The target is the cell division protein SepF from Euryarchaeota, possibly one domain of it: MPKWFSKSSEDAGSKLDEYKEIDLSEYEMENDVRMYVKFGKISEINEIPTVKREIFEGNIVIIDISLLKNDEIVMKRLLRELKMIVEDINGDIAGVGENYIVVTPKSIKIDRNKLFGGRI
The starting binder is an antibody Fv with a heavy chain (HC) and a light chain (LC), each numbered sequentially from its own first residue: VH: QVQLVQSGAEVKKPGASVKVSCKVSGYDFTLQNMHWVRQAPGKGLEWMGGFDRLRGKPIYAQKFQGRVTMTEDTSTDTAYMELSSLRSEDTAVYYCATSGALKLYNIYLDPWGQGTLVTVSS VL: QSVVTQPPSVSAAPGQKVTISCSGSSSNIGKNDVSWYQQLPGTAPKLLIYDDDKRPSGIPDRFSGSKSGTSATLGITGLQTGDEADYYCGTWEGNSNDLVFGGGTKLTVL

Predicted starting complex, target first:
């Protein structure tokens, strides 16, 4: 079973860490990581290629757009670029809350049903 | 000032199709999801579907799946709803209305078009 | 056959207050934000309340929204004859992936 978000130092030298490894499959190393969730606060258009690269590498990207959302020209450019890459890789994209865009790689869908009530 | 302006009233025979247009002016069409809602005379509001702008795909209400097609032309900021195999019970006012394209969980419709009366009669 | 229900009519005198209920389930109102729409005779619907309890610009504060569990309520105080309209709640239904409306409530100001 993959442990995608688990990171541990194998050179910690702890007896407790050793026992955890025996009981659990929590000793995940970085080379067992299938993907990352990457966060970024975008401030300008020239940062878009970095976002696209992360998506191509198979990562989930969460973009804070609070600095850009009132600039229609930049937002239109950003959304066009993100839509193109999402279509190319058959990923998914959605806005969450007022300030965030979530982008997912192939085979990962953003569920339109919230887990719980309450405003996001 | 943001406006949704719809095409004019239509009279159709049973079995025909109708295509209603909705032109957006006053702000960026690409930041909005377009929805279509109809209202039969004396009846309530019925959601027909919407166009998910970010995904470039429509989502159709189950009742209309197979009869409705929703498309958009971003070069003219115009959305279209086509309803086929018309019946007399499709007689209604058809509204377009928008929601924010970035609003996955906070869906509400504002503004609304003026409505397009489609009458289906023999 | 709406999955979200409203009383078909309510009435009150000018200056009074009225509430309009919107009853749903855990798959719609219980999870998702409620919006309210006013439809004056012969016109398109107009947004009154979004995100359960927020008013868009230009809507007076005598209109209010609230939600508890799977039920939502539109409140109108200081009733005016111009408030005679049909009122609809709307919300997302997660089981069918539909935007659903209540059946509407006709408000009469006597």
């Amino acid at each position: 079973m993959p442990k995608w978000f688990s990171k541990s130092s194998e050179d910690a030298g702890s007896k407790l860490d050793e026992y955890k490894e025996i009981d659990l499959s929590e000793y995940e190393m970085e080379n067992d990581v299938r993907m990352y969730v990457k966060f970024g606060k975008i401030s300008e258009i020239n940062e878009i290629p970095t976002v696209k690269r992360e998506i191509f590498e198979g990562n989930i990207v969460i973009i804070d757009i609070s600095l850009l959302k009132n600039d229609e020209i930049v937002m239109k450019r950003l959304l066009r670029e993100l839509k193109m890459i999402v279509e190319d890789i058959n990923g998914d994209i959605a806005g969450v809350g007022e300030n965030y865009i979530v982008v997912t790689p192939k085979s990962i869908k953003i569920d339109r049903n919230k887990l719980f009530g309450g405003r996001i | 000032q943001v406006q949704l302006v719809q095409s004019g009233a239509e009279v159709k025979k049973p079995g025909a199709s109708v295509k209603v247009s909705c032109k957006v002016s006053g702000y960026d069409f690409t930041l909005q999801n377009m929805h279509w809602v109809r209202q039969a005379p004396g009846k309530g509001l019925e959601w027909m579907g919407g166009f998910d702008r970010l995904r470039g795909k429509p989502i159709y209400a189950q009742k209309f799946q197979g009869r409705v097609t929703m498309t958009e032309d971003t070069s003219t900021d115009t959305a279209y709803m086509e309803l086929s195999s018309l019946r007399s019970e499709d007689t209604a006012v058809y509204y377009c209305a928008t929601s924010g394209a970035l609003k996955l969980y906070n869906i509400y419709l504002d503004p609304w078009g003026q409505g397009t009366l489609v009458t289906v009669s023999s | 056959q709406s999955v979200v229900t409203q009383p078909p009519s309510v009435s009150a005198a000018p200056g009074q207050k009225v509430t309009i209920s919107c009853s749903g389930s855990s798959s719609n109102i219980g999870k998702n934000d409620v919006s309210w729409y006013q439809q004056l005779p012969g016109t398109a619907p107009k947004l009154l309340i979004y995100d359960d309890d927020k008013r868009p610009s230009g809507i007076p504060d005598r209109f209010s929204g609230s939600k508890s569990g799977t039920s939502a309520t539109l409140g109108i105080t200081g009733l005016q004859t111009g408030d005679e309209a049909d009122y609809y709640c709307g919300t997302w239904e997660g089981n069918s992936n539909d935007l659903v409306f209540g059946g509407g409530t006709k408000l009469t100001v006597l």

All the structures here, and every effect on binding described, come from a structure prediction model; none has been measured in a laboratory.

Round 1. The parent sequence is the starting binder. Two edits are made together: HC Leu54His in CDR-H2 and HC Leu102Ala in CDR-H3. What happens to predicted binding?

Prediction: the predicted effect is strongly negative, and the parent sequence stays as it was. In the parent, HC Leu54 packs against the target's Leu79, while HC Leu102 packs against the target's Gly95 and Ile101. With both edits the model finds no trustworthy placement, so no new contacts can be read. A likely reason is that polar histidine and small alanine each offer less greasy surface to these nonpolar neighbors. The round cannot say which edit costs more.

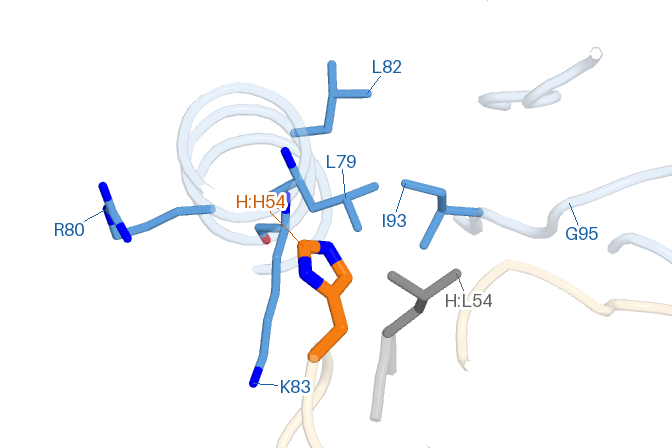
Close-up of HC Leu54His laid onto the earlier design's pose, with the old side chain in gray, the new one in orange and target residues, including Leu79, Lys83 and Ile93, in blue. Here and below, any dashes link polar atoms that lie close in one sampled model; some don't hold up in repeat predictions, and the text doesn't count them.

Round 2. From the same parent sequence, HC Leu54Glu in CDR-H2 is paired with LC Asp51Gly in CDR-L2. Does the pair help or hurt?

Prediction: it hurts, with a strongly negative predicted effect, and neither edit is kept. HC Leu54 again starts out packed on the target's Leu79, and LC Asp51 makes a hydrogen bond from its backbone to the target's Arg119. The edited binder has no reliable pose, so the fate of both contacts is unknown. Placing a charged glutamate beside a nonpolar leucine is a plausible cause, but the glycine edit may contribute too.

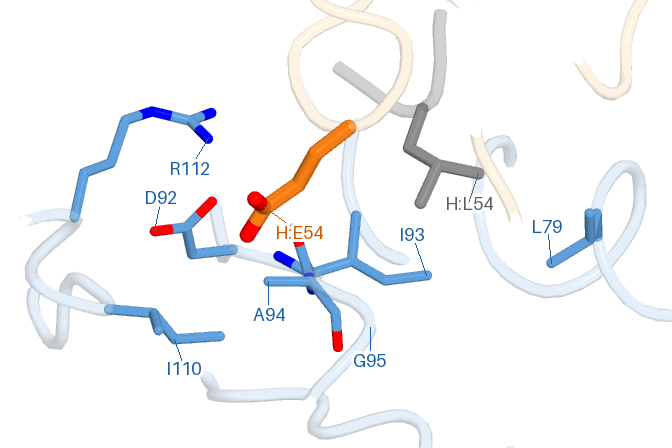
Close-up of HC Leu54Glu laid onto the earlier design's pose, with target residues including Leu79, Asp92, Ile93 and Arg112.

Round 3. The parent sequence now receives HC Tyr105Pro in CDR-H3 and LC Asp53Ser in CDR-L2. Which way does the prediction move?

Prediction: the predicted effect is negative, and strongly so; the parent sequence is unchanged. HC Tyr105 packs on the target's Val96, Arg112, Lys114 and Ile120, and its side chain hydrogen-bonds to the backbone of the target's Asp111. LC Asp53 forms a salt bridge with the target's Arg119. The model cannot place the edited binder with confidence. Proline has no aromatic ring and serine no charge, so both edits probably remove something useful, in proportions this round leaves open.

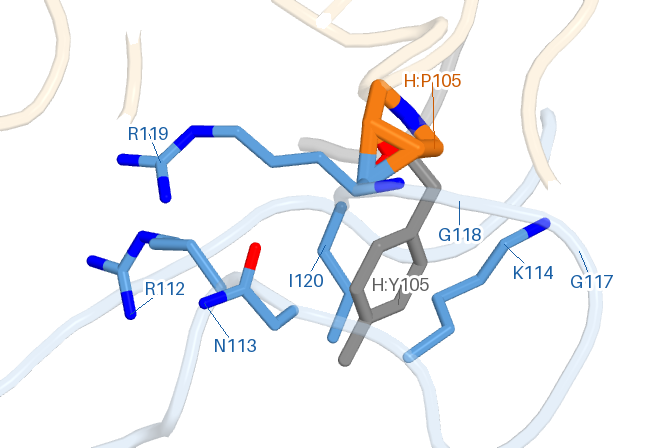
Close-up of HC Tyr105Pro, with target residues including Arg112, Lys114, Arg119 and Ile120.

Round 4. Two edits go into the parent sequence: HC Thr30Val in CDR-H1 and LC Lys31Leu in CDR-L1. Is the result better or worse?

Prediction: the predicted effect is positive, so both edits are carried forward. HC Thr30 only grazes the target's Lys76, whereas Val30 packs against it. LC Lys31 hydrogen-bonds to the target's Lys114 through its backbone and also uses its side chain to reach that residue's backbone. Leu31 keeps the first bond, gives up the second, and packs on the target's Lys114 and Phe116. Elsewhere, HC Asp28 gains a salt bridge with the target's Lys76, and LC Asp52 gains one with Arg119. Nonpolar leucine probably suits Phe116 better than charged lysine does, though the gain belongs to the pair.

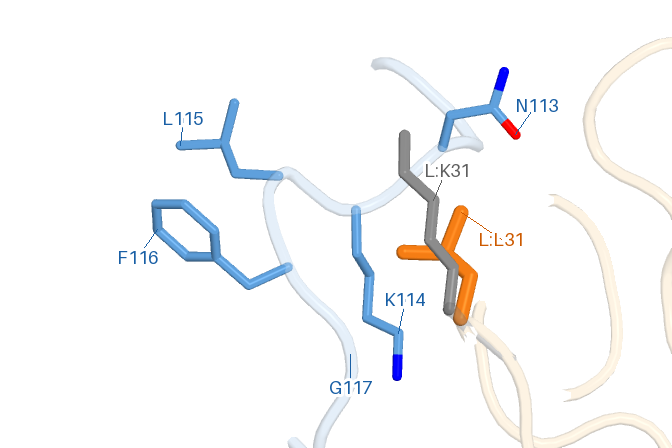
Close-up of LC Lys31Leu, with target residues including Lys114, Phe116 and Gly117.

Round 5. The new parent sequence is given HC Leu102Gly and HC Tyr105Phe, both in CDR-H3. What is the effect?

Prediction: strongly negative is the predicted effect, and both edits are dropped. HC Leu102 packs on the target's Gly95 and Ile101; HC Tyr105 packs on Val96, Arg112, Lys114 and Ile120 and hydrogen-bonds to the backbone of Asp111. No dependable pose emerges for the edited binder. Glycine has no side chain to cover Ile101, which may be the larger loss. Phenylalanine lacks only tyrosine's hydroxyl, but the round does not test it alone.

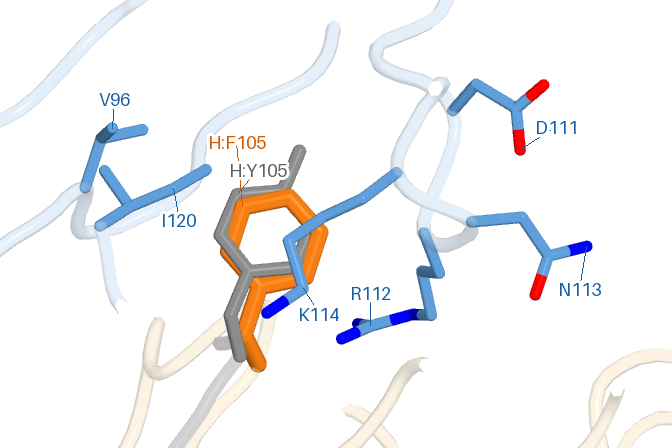
Close-up of HC Tyr105Phe, with target residues including Val96, Asp111, Arg112, Lys114 and Ile120.

Round 6. Two CDR-L1 edits, LC Leu31Val and LC Asp33Leu, are made to the parent sequence. How does it respond?

Prediction: the predicted effect is strongly negative, and the parent sequence stands. LC Leu31 loses its backbone hydrogen bond to the target's Lys114 and its packing on Lys114 and Phe116; Val31 packs on Gly117 instead. LC Asp33, which only brushes the target's Arg119, becomes a leucine with no lasting contact. The hydrogen bond from LC Asp51 and the salt bridge from LC Asp52, both to Arg119, also vanish. Valine is nonpolar but smaller than leucine, which may explain part of the loss.

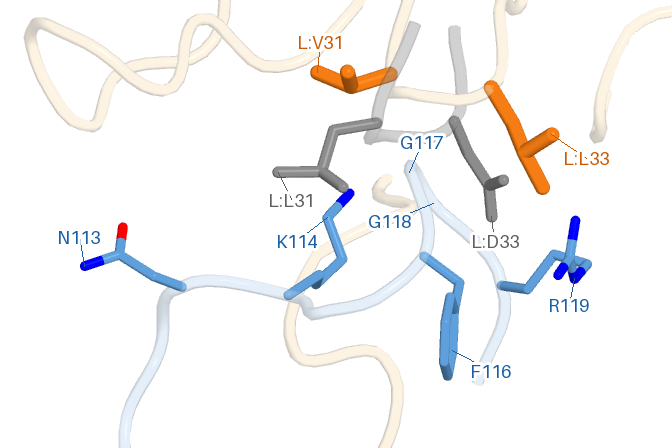
Close-up of LC Leu31Val and LC Asp33Leu, with target residues including Lys114, Phe116, Gly117 and Arg119.

Round 7. HC Leu31Asn in CDR-H1 joins HC Tyr105Leu in CDR-H3 on the parent sequence. Does binding look stronger or weaker?

Prediction: weaker, with a strongly negative predicted effect, so nothing is carried forward. HC Leu31 packs on the target's Leu79, but Asn31 merely skims Lys69. At position 105, leucine still packs on the target's Arg112 and Lys114 but loses Val96, Ile120 and the hydrogen bond to Asp111. HC Asp28 also loses its salt bridge with Lys76. Leucine is greasy but not aromatic, so the ring at 105 may be what matters; the asparagine edit clouds the test.

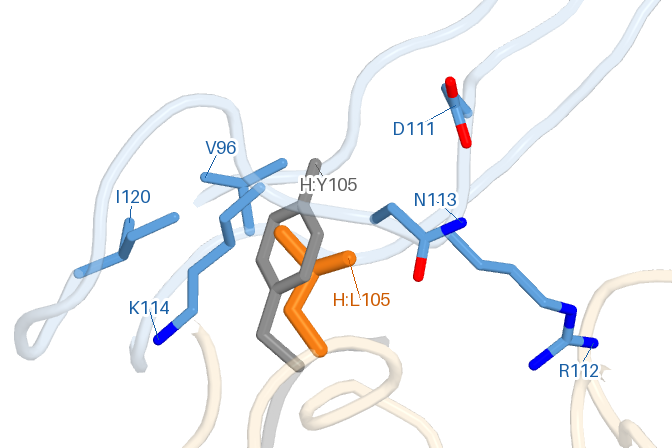
Close-up of HC Tyr105Leu, with target residues including Val96, Asp111, Arg112, Lys114 and Ile120.

Round 8. HC Leu102Asn in CDR-H3 and LC Asp33Glu in CDR-L1 are introduced into the parent sequence. What does the model expect?

Prediction: a strongly negative predicted effect, which leaves the parent sequence in place. HC Leu102 packs on the target's Gly95 and Ile101, and LC Asp33 lies at the edge of contact with Arg119. The edited complex is too uncertain to show what replaces these contacts. Polar asparagine is a poor match for nonpolar Ile101, which is the likelier problem, since Asp33Glu keeps the negative charge. The pair still cannot be separated.

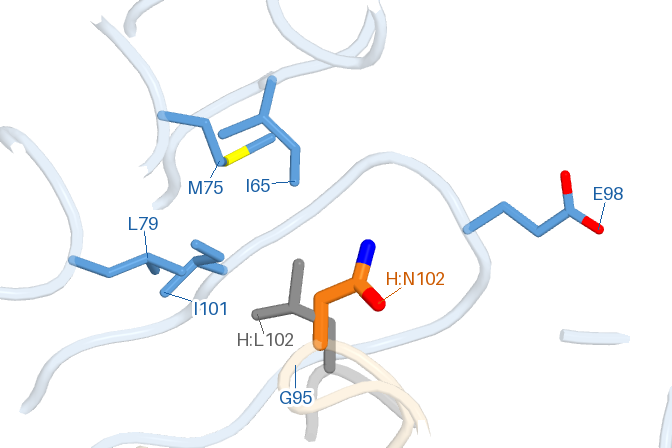
Close-up of HC Leu102Asn, with target residues including Ile65, Leu79, Gly95, Glu98 and Ile101.

Round 9. LC Asp33Glu is tried again, now with HC Ile107Leu in CDR-H3. How does this pair compare with the parent sequence?

Prediction: the pair has a strongly negative predicted effect, and the parent sequence remains. Neither edited position has much contact to lose: HC Ile107 brushes the target's Arg112 and LC Asp33 brushes Arg119, and afterward neither touches the target steadily. Two other contacts with Arg112 disappear, a backbone hydrogen bond from HC Leu104 and the packing of LC Trp92. Both edits are chemically mild, and the contacts do not explain why the drop is so large.

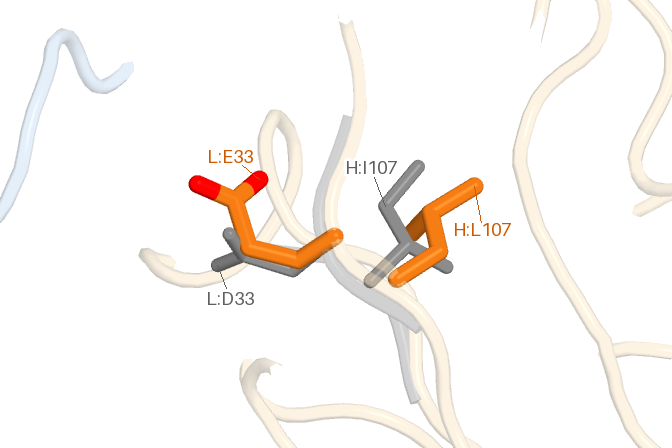
Close-up of LC Asp33Glu and HC Ile107Leu, with the old binder laid onto the new pose and no target residue near enough to be drawn.

Round 10. The parent sequence takes on HC Asp28Ile in CDR-H1 and HC Tyr105Phe in CDR-H3. What is the outcome?

Prediction: the predicted effect is positive, and both edits join the parent sequence. HC Asp28 gives up its salt bridge with the target's Lys76, and Ile28 packs on Asn70 and Glu72 instead. HC Phe105 keeps tyrosine's packing on Val96, Arg112, Lys114 and Ile120 while losing the hydrogen bond to Asp111. HC Leu31 now packs on Lys69, though the salt bridge between LC Asp52 and Arg119 is absent from this model. The aromatic ring may therefore matter more than the hydroxyl. It also seems unlikely that phenylalanine alone caused the poor result in round 5.

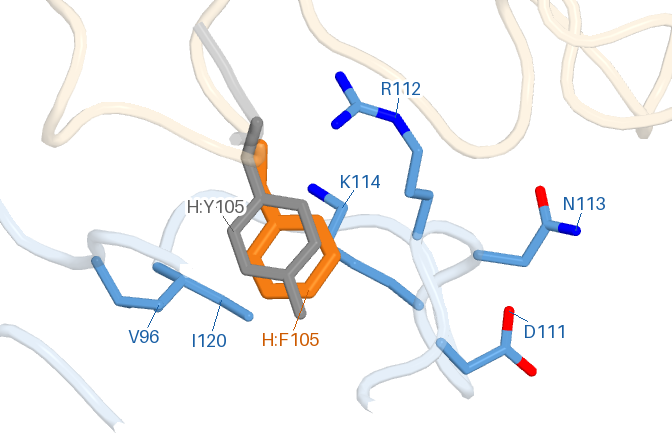
Close-up of HC Tyr105Phe, with target residues including Val96, Asp111, Arg112, Lys114 and Ile120.

Round 11. HC Gly56Asp in CDR-H2 and HC Gly100Ser in CDR-H3 are added to the parent sequence. Do they improve it?

Prediction: they do; the predicted effect is positive, and both are carried forward. The contacts give little explanation. Position 56 only skirts the target's Lys83 before and after, and position 100 has no steady contact in either form. HC Leu102 even loses its packing on Gly95. A negative aspartate near positive Lys83 could help through charge, but that is a tentative inference, and the serine's share is unknown.

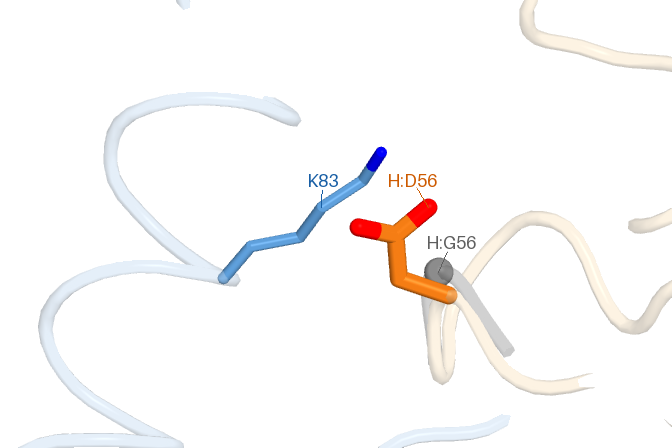
Close-up of HC Gly56Asp, with the target's Lys83.

Round 12. LC Asn32Thr in CDR-L1 and LC Asp51Gln in CDR-L2 are made to the parent sequence. Which direction does the prediction take?

Prediction: the predicted effect is negative, and the parent sequence is retained. LC Asn32 hydrogen-bonds to the target's Arg112, while Thr32 makes no steady contact. LC Gln51 preserves the backbone hydrogen bond to Arg119 that Asp51 makes. New contacts appear on the heavy chain, including a salt bridge between HC Asp77 and Lys76, but they do not rescue the score. The lost bond to Arg112 is the likelier cause, although the change from aspartate to neutral glutamine may also count.

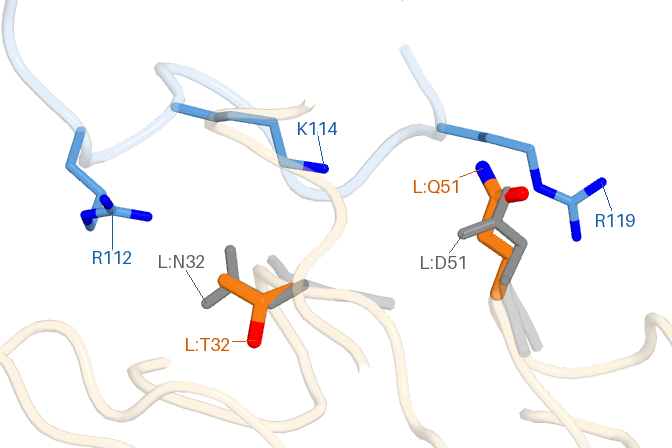
Close-up of LC Asp51Gln and LC Asn32Thr, with the target's Arg112, Lys114 and Arg119.

Round 13. HC Leu104Tyr in CDR-H3 and LC Asp52Ala in CDR-L2 are applied to the parent sequence. Is the change favorable?

Prediction: no, the predicted effect is negative, and both edits are set aside. HC Tyr104 keeps leucine's backbone hydrogen bonds to the target's Gly95 and Arg112 and its packing on Arg112, and adds packing on Ala94 and Ile110. LC Asp52, whose salt bridge with Arg119 is present in the parent model here, becomes an alanine with no steady contact. Losing a negative charge opposite Arg119 plausibly outweighs the added packing, but the tyrosine is not cleared.

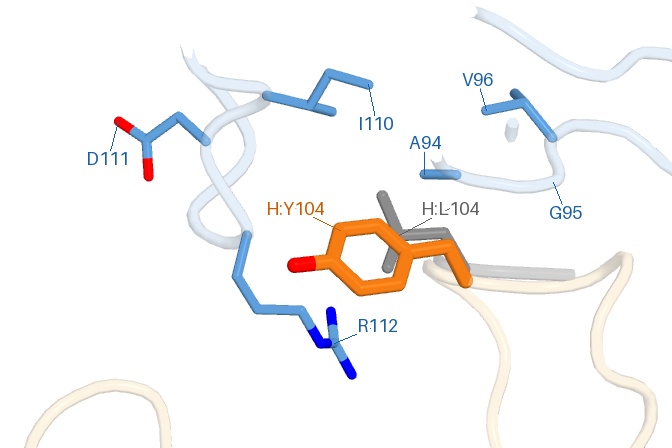
Close-up of HC Leu104Tyr, with target residues including Ala94, Gly95, Ile110 and Arg112.

Round 14. HC Phe105Tyr in CDR-H3 and LC Asn32Asp in CDR-L1 are made together. What becomes of the parent sequence's predicted binding?

Prediction: it falls; the predicted effect is negative, and the parent sequence is kept. HC Tyr105 regains the hydrogen bond to the backbone of the target's Asp111 but loses packing on Val96. LC Asp32 loses the hydrogen bond to Arg112 and only grazes Lys114. A new salt bridge between HC Asp56 and Lys83 does not compensate. As in round 12, losing asparagine at LC 32 coincides with losing the Arg112 bond, which may be the common cause.

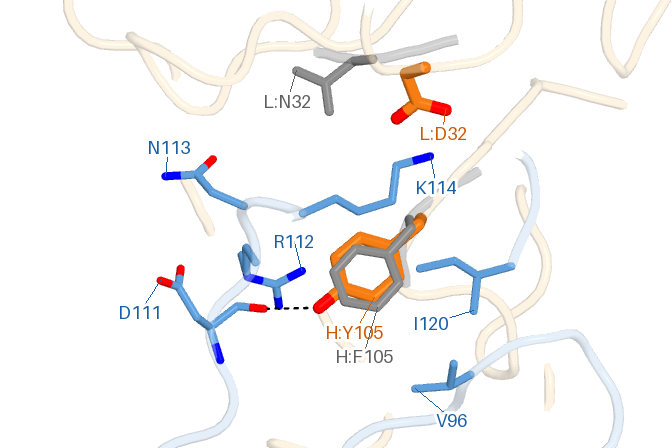
Close-up of HC Phe105Tyr and LC Asn32Asp, with target residues including Val96, Asp111, Arg112, Lys114 and Ile120.

Round 15. HC Asp56Glu in CDR-H2 and HC Leu102Tyr in CDR-H3 are made to the parent sequence. How do they fare?

Prediction: the predicted effect is negative, and the parent sequence does not change. On contacts alone this is surprising. HC Glu56 packs on the target's Lys83 and forms a salt bridge with it, where Asp56 only grazes it. HC Tyr102 keeps leucine's packing on Ile65, Glu98 and Ile101 and its backbone bonds to Val96, Gly97 and Glu98, and adds Gly95. Tyrosine's extra size and polar hydroxyl may suit this nonpolar spot less well, but the contacts do not settle it.

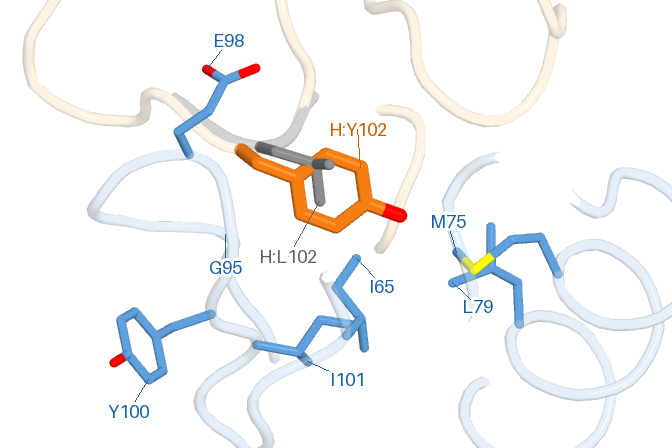
Close-up of HC Leu102Tyr, with target residues including Ile65, Gly95, Glu98 and Ile101.

The overall best design is therefore the parent sequence set in round 11. It carries HC Asp28Ile, Thr30Val, Gly56Asp, Gly100Ser and Tyr105Phe, plus LC Lys31Leu, and its predicted effect relative to the starting binder is strongly positive: VH: QVQLVQSGAEVKKPGASVKVSCKVSGYIFVLQNMHWVRQAPGKGLEWMGGFDRLRDKPIYAQKFQGRVTMTEDTSTDTAYMELSSLRSEDTAVYYCATSSALKLFNIYLDPWGQGTLVTVSS VL: QSVVTQPPSVSAAPGQKVTISCSGSSSNIGLNDVSWYQQLPGTAPKLLIYDDDKRPSGIPDRFSGSKSGTSATLGITGLQTGDEADYYCGTWEGNSNDLVFGGGTKLTVL

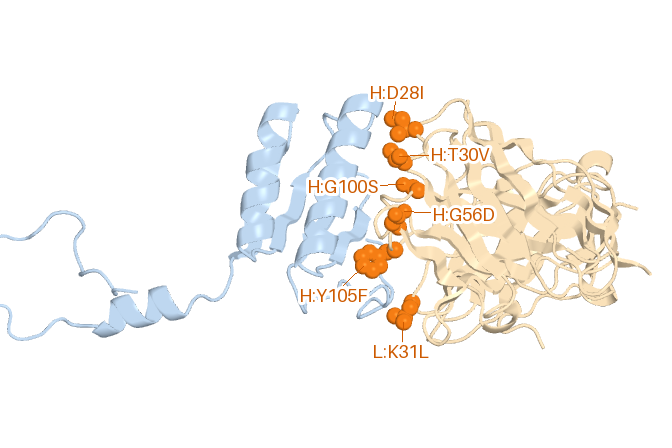
The whole final complex, with the target in pale blue, the binder in pale orange and the side chains that differ from the start shown as orange spheres.

What does this target want from a binder? The predictions favor a greasy heavy-chain core. HC Leu54 sits against the target's Leu79, Ile93 and Ala94, and HC Leu102 against Ile65 and Ile101. Polar or charged replacements at 54 and smaller or polar ones at 102 all appear in losing pairs, as does tyrosine at 102. At HC 105 an aromatic side chain is favored, probably phenylalanine, to pack on Val96, Arg112, Lys114 and Ile120; proline and leucine fare badly there. In CDR-H1, nonpolar side chains at 28, 30 and 31 are favored.

The light chain faces a positively charged patch. The predictions favor keeping LC Asp51, Asp52 and Asp53 near the target's Arg119, Asn32 for its bond to Arg112, and a leucine at 31 beside Phe116. LC Asp33 is best left alone, though its contacts do not show why. Near Lys83, aspartate at HC 56 is favored, and the longer glutamate is not clearly better despite its salt bridge.

The things to avoid are polar groups in the greasy core, shrunken side chains at HC 102, and the loss of negative charge near Arg119. Added contacts are also no guarantee of a better prediction. Because every round changes two positions at once, each of these lessons is a lead for single-edit tests, not a settled rule.